# A nanobody against a Pseudomonas DUF4224 protein

The target is a DUF4224 domain-containing protein from Pseudomonas.

Target sequence: MDGIQFLSHEDVCTLTGAKTKAGQVMVLKRNGIRHTIKRNGWPCVITSALMSEPVATIEKQVWQPRKAG

Starting nanobody, numbered sequentially along the chain: QVKLEESGGGSVQTGGSLRLTCAASGRTSGIVVMGWFRQAPGKEREFVSGIIWSGGITGYADSVKGRFTISRDNAKNTVDLQMNSLKPEDTAIYYCAAIAYDPDRRGGNLWNYWGQGTQVTVSS

Structure prediction before any mutation:
Amino acid sequence: MDGIQFLSHEDVCTLTGAKTKAGQVMVLKRNGIRHTIKRNGWPCVITSALMSEPVATIEKQVWQPRKAG
Amino acid sequence: QVKLEESGGGSVQTGGSLRLTCAASGRTSGIVVMGWFRQAPGKEREFVSGIIWSGGITGYADSVKGRFTISRDNAKNTVDLQMNSLKPEDTAIYYCAAIAYDPDRRGGNLWNYWGQGTQVTVSS
Repeated sequence: MDGIQFLSHEDVCTLTGAKTKAGQVMVLKRNGIRHTIKRNGWPCVITSALMSEPVATIEKQVWQPRKAG
Repeated sequence: QVKLEESGGGSVQTGGSLRLTCAASGRTSGIVVMGWFRQAPGKEREFVSGIIWSGGITGYADSVKGRFTISRDNAKNTVDLQMNSLKPEDTAIYYCAAIAYDPDRRGGNLWNYWGQGTQVTVSS
């Protein structure tokens, strides 16, 4: 799919394990998942953000474990 | 946790086709995306294709669009990758992968479950 498609609210709940705005945003940020915030405050995730190679721009690589971003 | 098993790899001539299957087991209700990556000798692992588990929205790397098709079989908890018009540059180990809920998720790697890999070889 080359056009813009968004995860459903339920998919974002499953992806993040969270059912609150703040919880979802926290998990998305922690995992480096691109998102925007809707006017109602809920995060919005495009499907292409999930369908690309993992990017270690924040820190992850083989050095790994957990450098703060 | 989710366990992934690939099958269907093998050798084929240029222009041929192969179908890979990935079977998911375990806590499959937490899966959001299933997909395929590949790694050719001397190269980094690259995304090939993915499918949103619930709604069937698909994505493809530019290098495989029009030749590969990903599909989900809801009854079997499997995802297939139909690979047509294969070229020597498609030669690689193909890995099934998933994005799934994990309360111990550490950040960094979004794709948190991986299969063992299956070899695909395309000869001229």

Every structure and binding verdict here comes from prediction, and none has been measured.

## Around the target's Asn31 and Thr14

It seems that N109V, placed in the starting design, favors predicted binding. In the binder's CDR3, Asn109 has no stable partner, whereas Val109 rests against target Asn31. The binder shifts, its Arg105 giving up packing on Asn31 and its Tyr101 moving from target Thr16 to Thr14. A compact, branched side chain probably fits this surface better than a polar amide. This variant becomes the current lead.

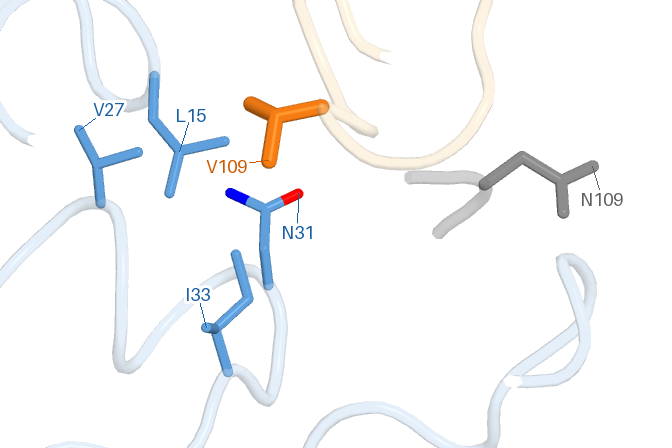
N109V near target Leu15, Val27, Asn31 and Ile33, with the old side chain gray, the new one orange and the target's residues blue. Each close-up shows one of several predicted models, with close polar atoms joined by dashes; the text follows the consensus of the predictions, so the two can differ.

Consider G30S with V109N, which together tend to worsen predicted binding. In CDR1, Ser30 only grazes target Thr14, as glycine does. The restored Asn109 leaves target Asn31 and just brushes Pro54 as the pose moves. Undoing the valine is the likely cause, though the pair cannot prove it. The lead keeps Val109.

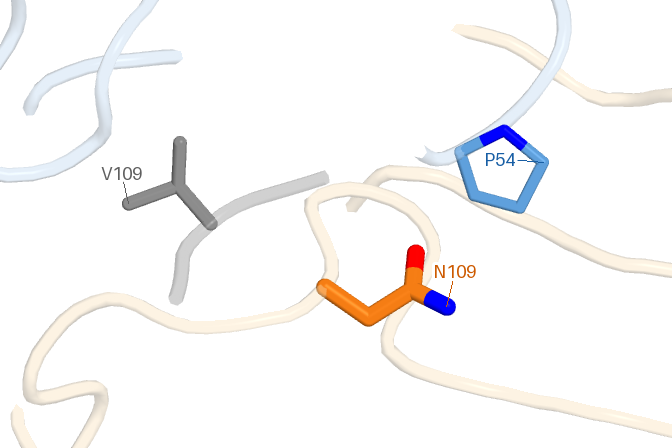
V109N beside target Pro54.

The G30T variant is built from the current lead and is predicted to bind neither more nor less strongly. Thr30 hardly reaches target Thr14, so its added atoms seem to find little to do. Binder Tyr101 regains target Thr16, but the substitution is not kept.

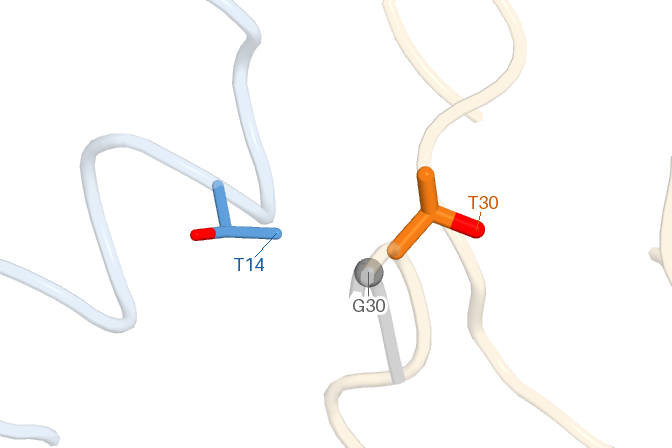
G30T beside target Thr14.

It seems that G59A, in the current lead, is inconsequential for predicted binding. In CDR2, the new methyl group turns a marginal touch on target Met51 into packing, and binder Val33 also reaches Met51 in a shifted pose. Added contact need not bring a net gain, and Gly59 stays.

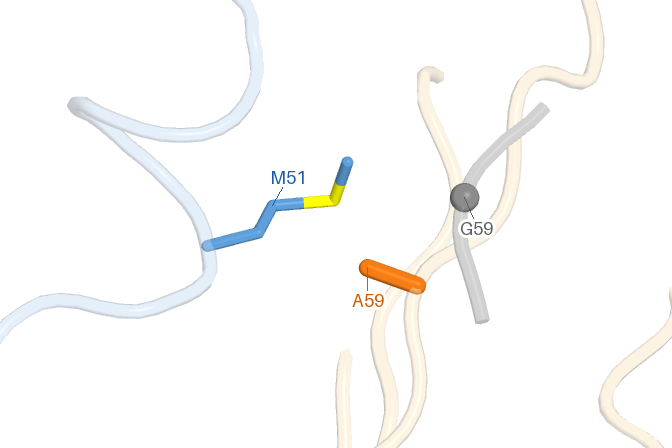
G59A beside target Met51.

Consider G30S alone, which tends to leave predicted binding unchanged and is set aside. Like glycine and threonine, serine only skims target Thr14. This supports the inference that losing Val109 is what hurts the earlier pair.

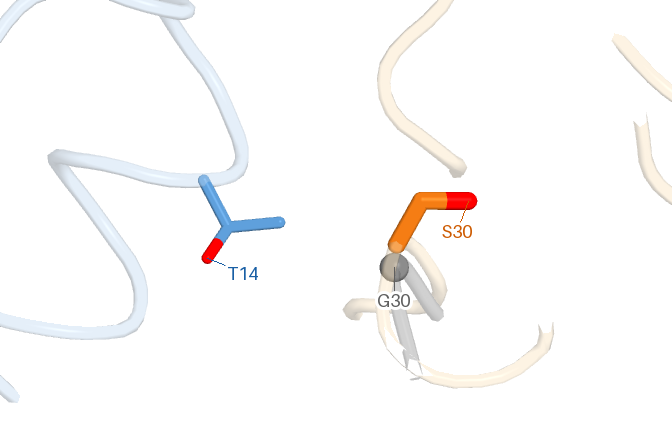
G30S beside target Thr14.

## The target's Leu50 to Glu53 stretch

The L110R variant, built from the current lead, is predicted to be the stronger binder. In CDR3, Leu110 lies against target Ile33. Arg110 instead hydrogen-bonds to the backbone of target Leu50, Met51 and Glu53 while packing against Leu50 and Glu53. The pose adjusts, and binder Trp111 loses its bond to Leu50.

This stretch is where a target helix ends. Helix ends expose carbonyl oxygens, and arginine's several hydrogen-bond donors plausibly satisfy them as leucine cannot. Arg110 joins the lead.

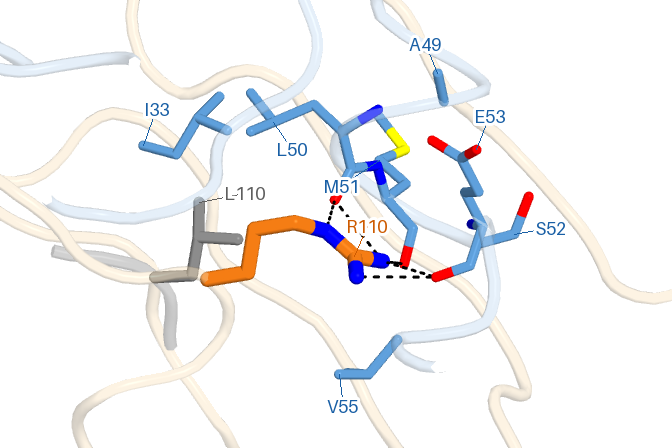
L110R among target Ile33, Ala49, Leu50, Met51, Ser52, Glu53 and Val55.

It seems that I99Y, in the current lead, is strongly unfavorable to predicted binding. Ile99, in CDR3, sits against target Leu50, and tyrosine adds Leu15. However, the binder shifts and loses three interactions: Gly108's backbone bond with target Leu15, Val109's packing on Asn31 and Arg110's bond to Leu50. The ring is probably too bulky, so Ile99 stays.

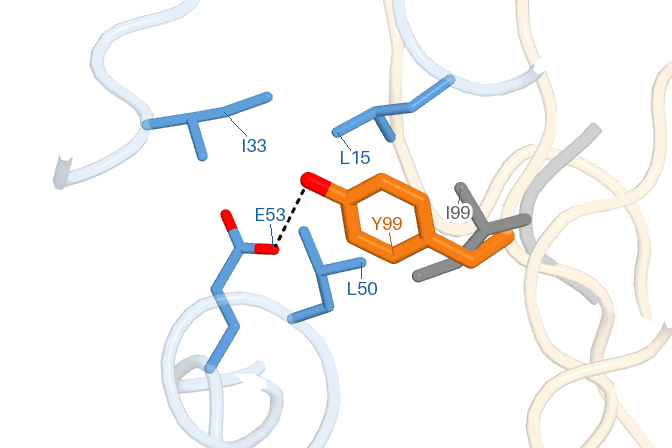
I99Y near target Leu15, Ile33, Leu50 and Glu53.

Consider R105M with R110L, which together tend to weaken predicted binding. Binder Arg105 bonds through its backbone to target Arg30, while Met105 has no lasting contact. Leu110 packs on target Ile33 and Leu50 but cannot replace arginine's three backbone partners. That loss fits the earlier result at 110, although methionine's share is unknown. Both arginines remain.

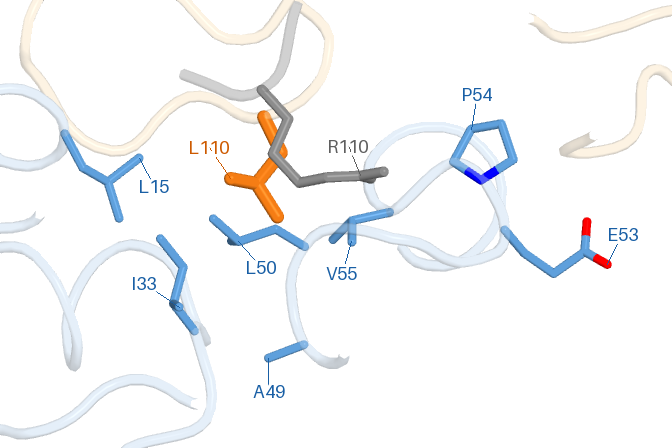
R110L among target Leu15, Ile33, Ala49, Leu50, Glu53, Pro54 and Val55.

## The target's Gln5 to Gly17 region and Met51

The I57Q variant, built from the current lead, is predicted to bind about equally well. In CDR2, Ile57 packs against target Gln5, whereas glutamine only brushes Gln5 and Met51. That packing appears to contribute little, but with nothing gained, isoleucine stays.

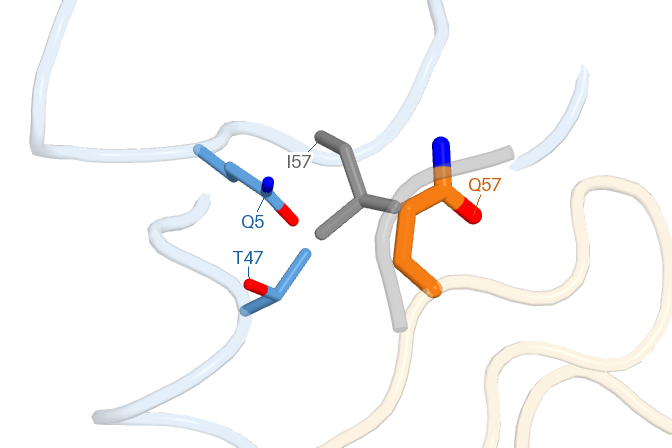
I57Q near target Gln5 and Thr47.

It seems that I51V with Y101D, placed in the current lead, is highly unfavorable to predicted binding. Binder residue 51, in CDR2, scarcely meets target Met51 in either form. In CDR3, Tyr101 covers target Thr16 and Gly17, but Asp101 merely grazes Thr14. The pose moves, and binder Gly108 and Val109 lose target Leu15 and Asn31, respectively. Trading a broad ring for a short, charged group is the likelier cause, though it is not isolated here. Neither substitution is kept.

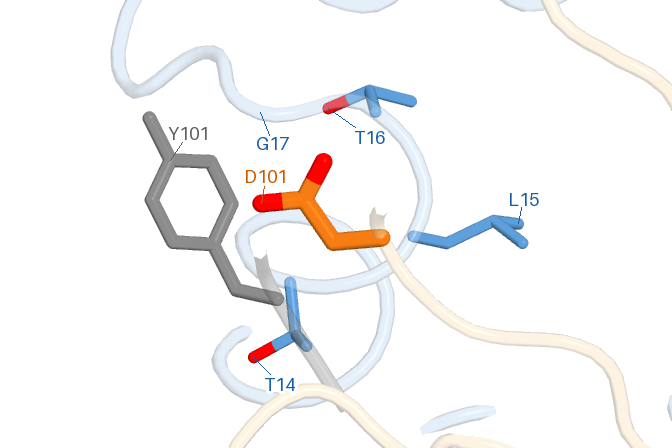
Y101D near target Thr14, Leu15, Thr16 and Gly17.

Consider S29R with G30T, which together tend to improve predicted binding. Both CDR1 positions remain at the fringe of target Thr14, and the only new contact is between binder Ile57 and target Thr47. The contacts do not really explain the gain. G30T alone is neutral in an earlier lead, but S29R is never tried alone, so the credit belongs to the pair. Both enter the lead.

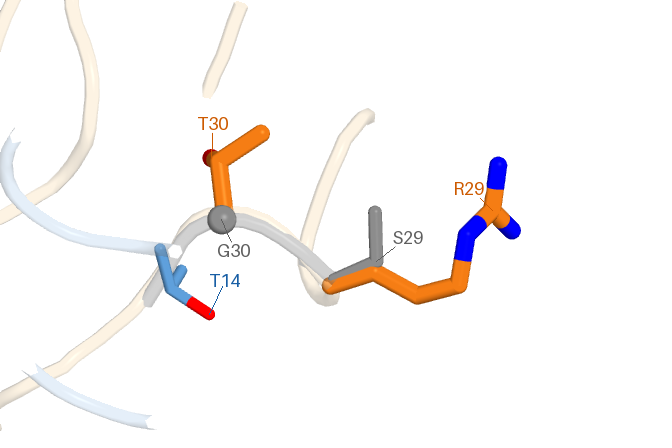
S29R and G30T beside target Thr14.

The variant combining G59A and D102S is built from the current lead and is predicted to be a much weaker binder. Ala59 again packs on target Met51, and CDR3 position 102 has no steady target contact as aspartate or serine. Yet the pose shifts, and the backbone bonds from binder Arg105 to target Arg30 and Asn31, and from Arg106 to Arg30, disappear. Since G59A is harmless earlier, suspicion falls on D102S. The lead is unchanged.

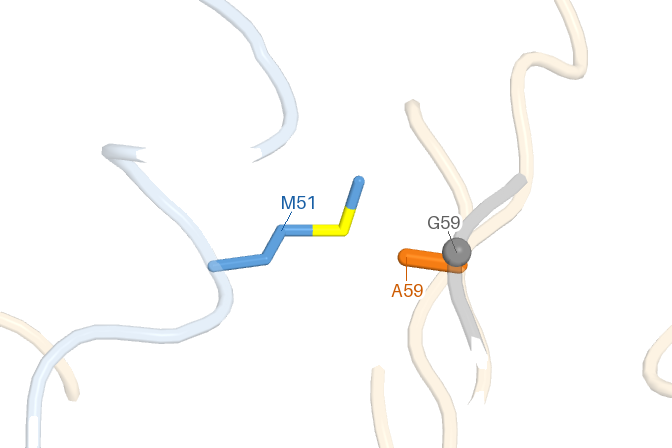
G59A beside target Met51.

It seems that S54F with I57T, in the current lead, is very unfavorable to predicted binding. In the lead's CDR2, Ser54 hydrogen-bonds to target Asp11 and Ile57 lies against Gln5 and Thr47. The variant cannot be placed reliably on the target, so its contacts are unknown. Replacing a small hydroxyl beside a carboxylate with a large nonpolar ring could be costly, but the two effects cannot be separated. Both are dropped.

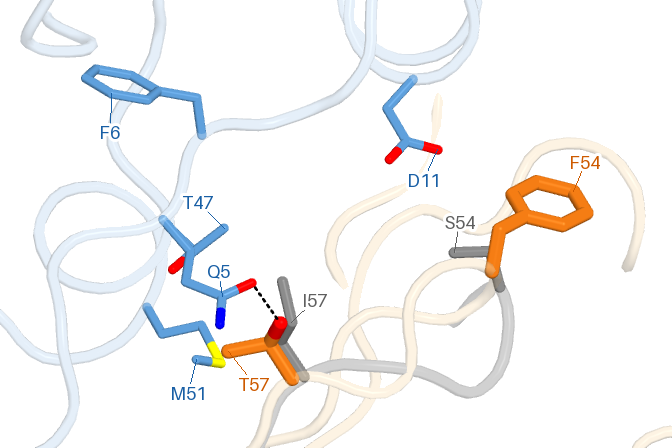
S54F and I57T near target Gln5, Phe6, Asp11, Thr47 and Met51.

## CDR3 and the target surface it faces

Consider R106E, which tends to worsen predicted binding. Binder Arg106 lies close to target Arg30, so reversing its charge might look attractive. But Arg106 also packs against Arg30 and bonds to it through the backbone, while Glu106 makes no steady contact. Binder Arg105 and Gly108 lose backbone bonds in this patch too. The loop's fit apparently outweighs the repulsion, and Arg106 stays.

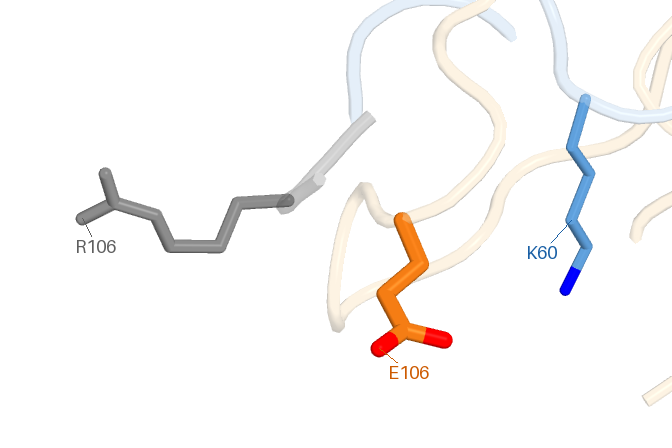
R106E with target Lys60.

The D104N variant, built from the current lead, is predicted to bind far more weakly and is discarded. Neither side chain holds a contact with the target, yet binder Arg105 and Arg106 lose their backbone bonds to the target's Arg30 and Asn31 patch. Asparagine is nearly the same size as aspartate, so the charge may be what matters, perhaps by bracing this arginine-rich loop.

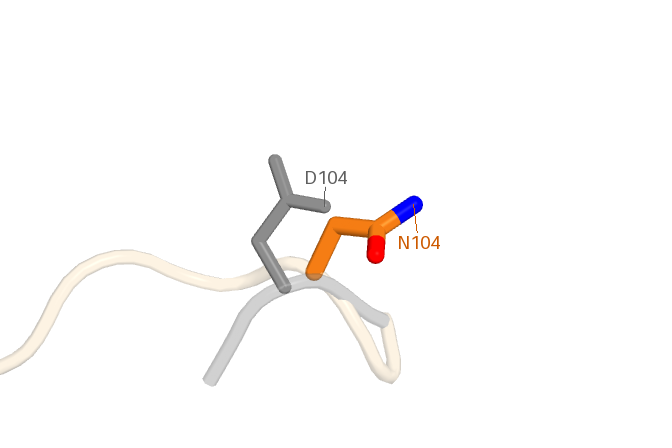
D104N, with no target residue close enough to draw.

It seems that I99F, in the current lead, is strongly unfavorable to predicted binding. Phenylalanine touches target Leu15 and Ile33 as well as Leu50, and binder Arg110 gains a salt bridge to target Glu53. However, binder Arg105 and Val109 both lose target Asn31. Since tyrosine fares similarly, ring bulk is a better explanation than its hydroxyl. Ile99 is retained.

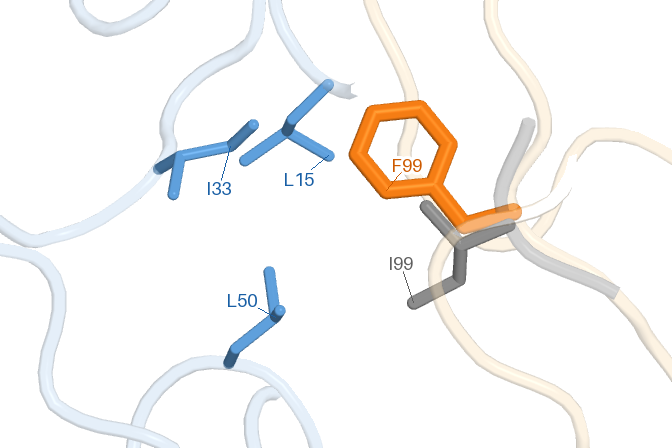
I99F near target Leu15, Ile33 and Leu50.

Consider D102S alone, which tends to worsen predicted binding sharply. Position 102 still has no stable target partner, but the same backbone bonds of binder Arg105 and Arg106 to target Arg30 and Asn31 vanish. This substitution is therefore enough to account for the earlier loss with G59A. Like Asp104, Asp102 probably supports the loop's shape, and it stays.

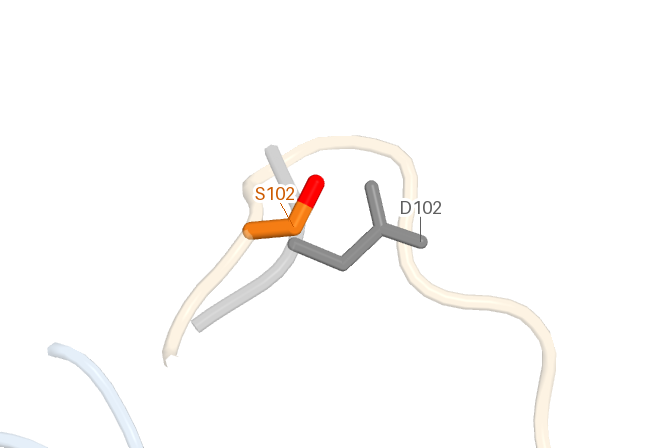
D102S, with no target residue close enough to draw.

The Y101N variant, built from the current lead, is predicted to be a far weaker binder. Asn101 gains a hydrogen bond to the backbone of target Leu15 but gives up tyrosine's packing on Thr16 and Gly17. Binder Arg105 and Arg106 again lose their backbone bonds. Together with the aspartate variant, this suggests that a short polar group cannot replace the ring's broad surface. Tyr101 is kept.

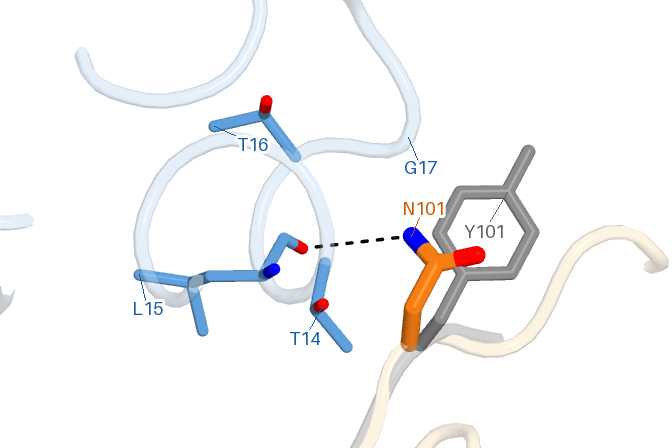
Y101N near target Thr14, Leu15, Thr16 and Gly17.

## What this target wants from a binder

The best design carries S29R, G30T, N109V and L110R. It is predicted to bind far better than the start, with a confidently modelled interface.

Final sequence: QVKLEESGGGSVQTGGSLRLTCAASGRTRTIVVMGWFRQAPGKEREFVSGIIWSGGITGYADSVKGRFTISRDNAKNTVDLQMNSLKPEDTAIYYCAAIAYDPDRRGGVRWNYWGQGTQVTVSS

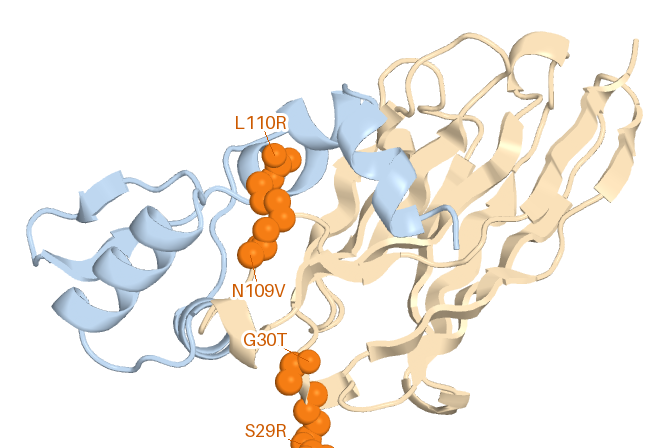
The final complex, with the target pale blue, the binder pale orange and the side chains that differ from the start as orange spheres.

The predictions favor a CDR3 with arginine at 110 to bond to the backbone of target Leu50, Met51 and Glu53, and a compact valine at 109 against target Asn31. They also favor isoleucine at 99 on target Leu50 and tyrosine at 101 across Thr16 and Gly17. Binder Arg105, Arg106 and Gly108 hold the target's Arg30 and Asn31 patch through backbone bonds, apparently supported by Asp102 and Asp104.

Around this loop, binder Val33, Phe47, Ile52 and Trp111 surround target Met51, Val32 covers target Leu7 and Leu15, and Ser54 bonds to target Asp11. Binder positions 30, 57 and 59 tolerate some change, and Arg29 with Thr30 is favored as a pair.

The predictions argue against aromatic rings at 99, short polar residues at 101, glutamate at 106, the S54F and I57T combination, and neutralizing either CDR3 aspartate, even though neither steadily touches the target.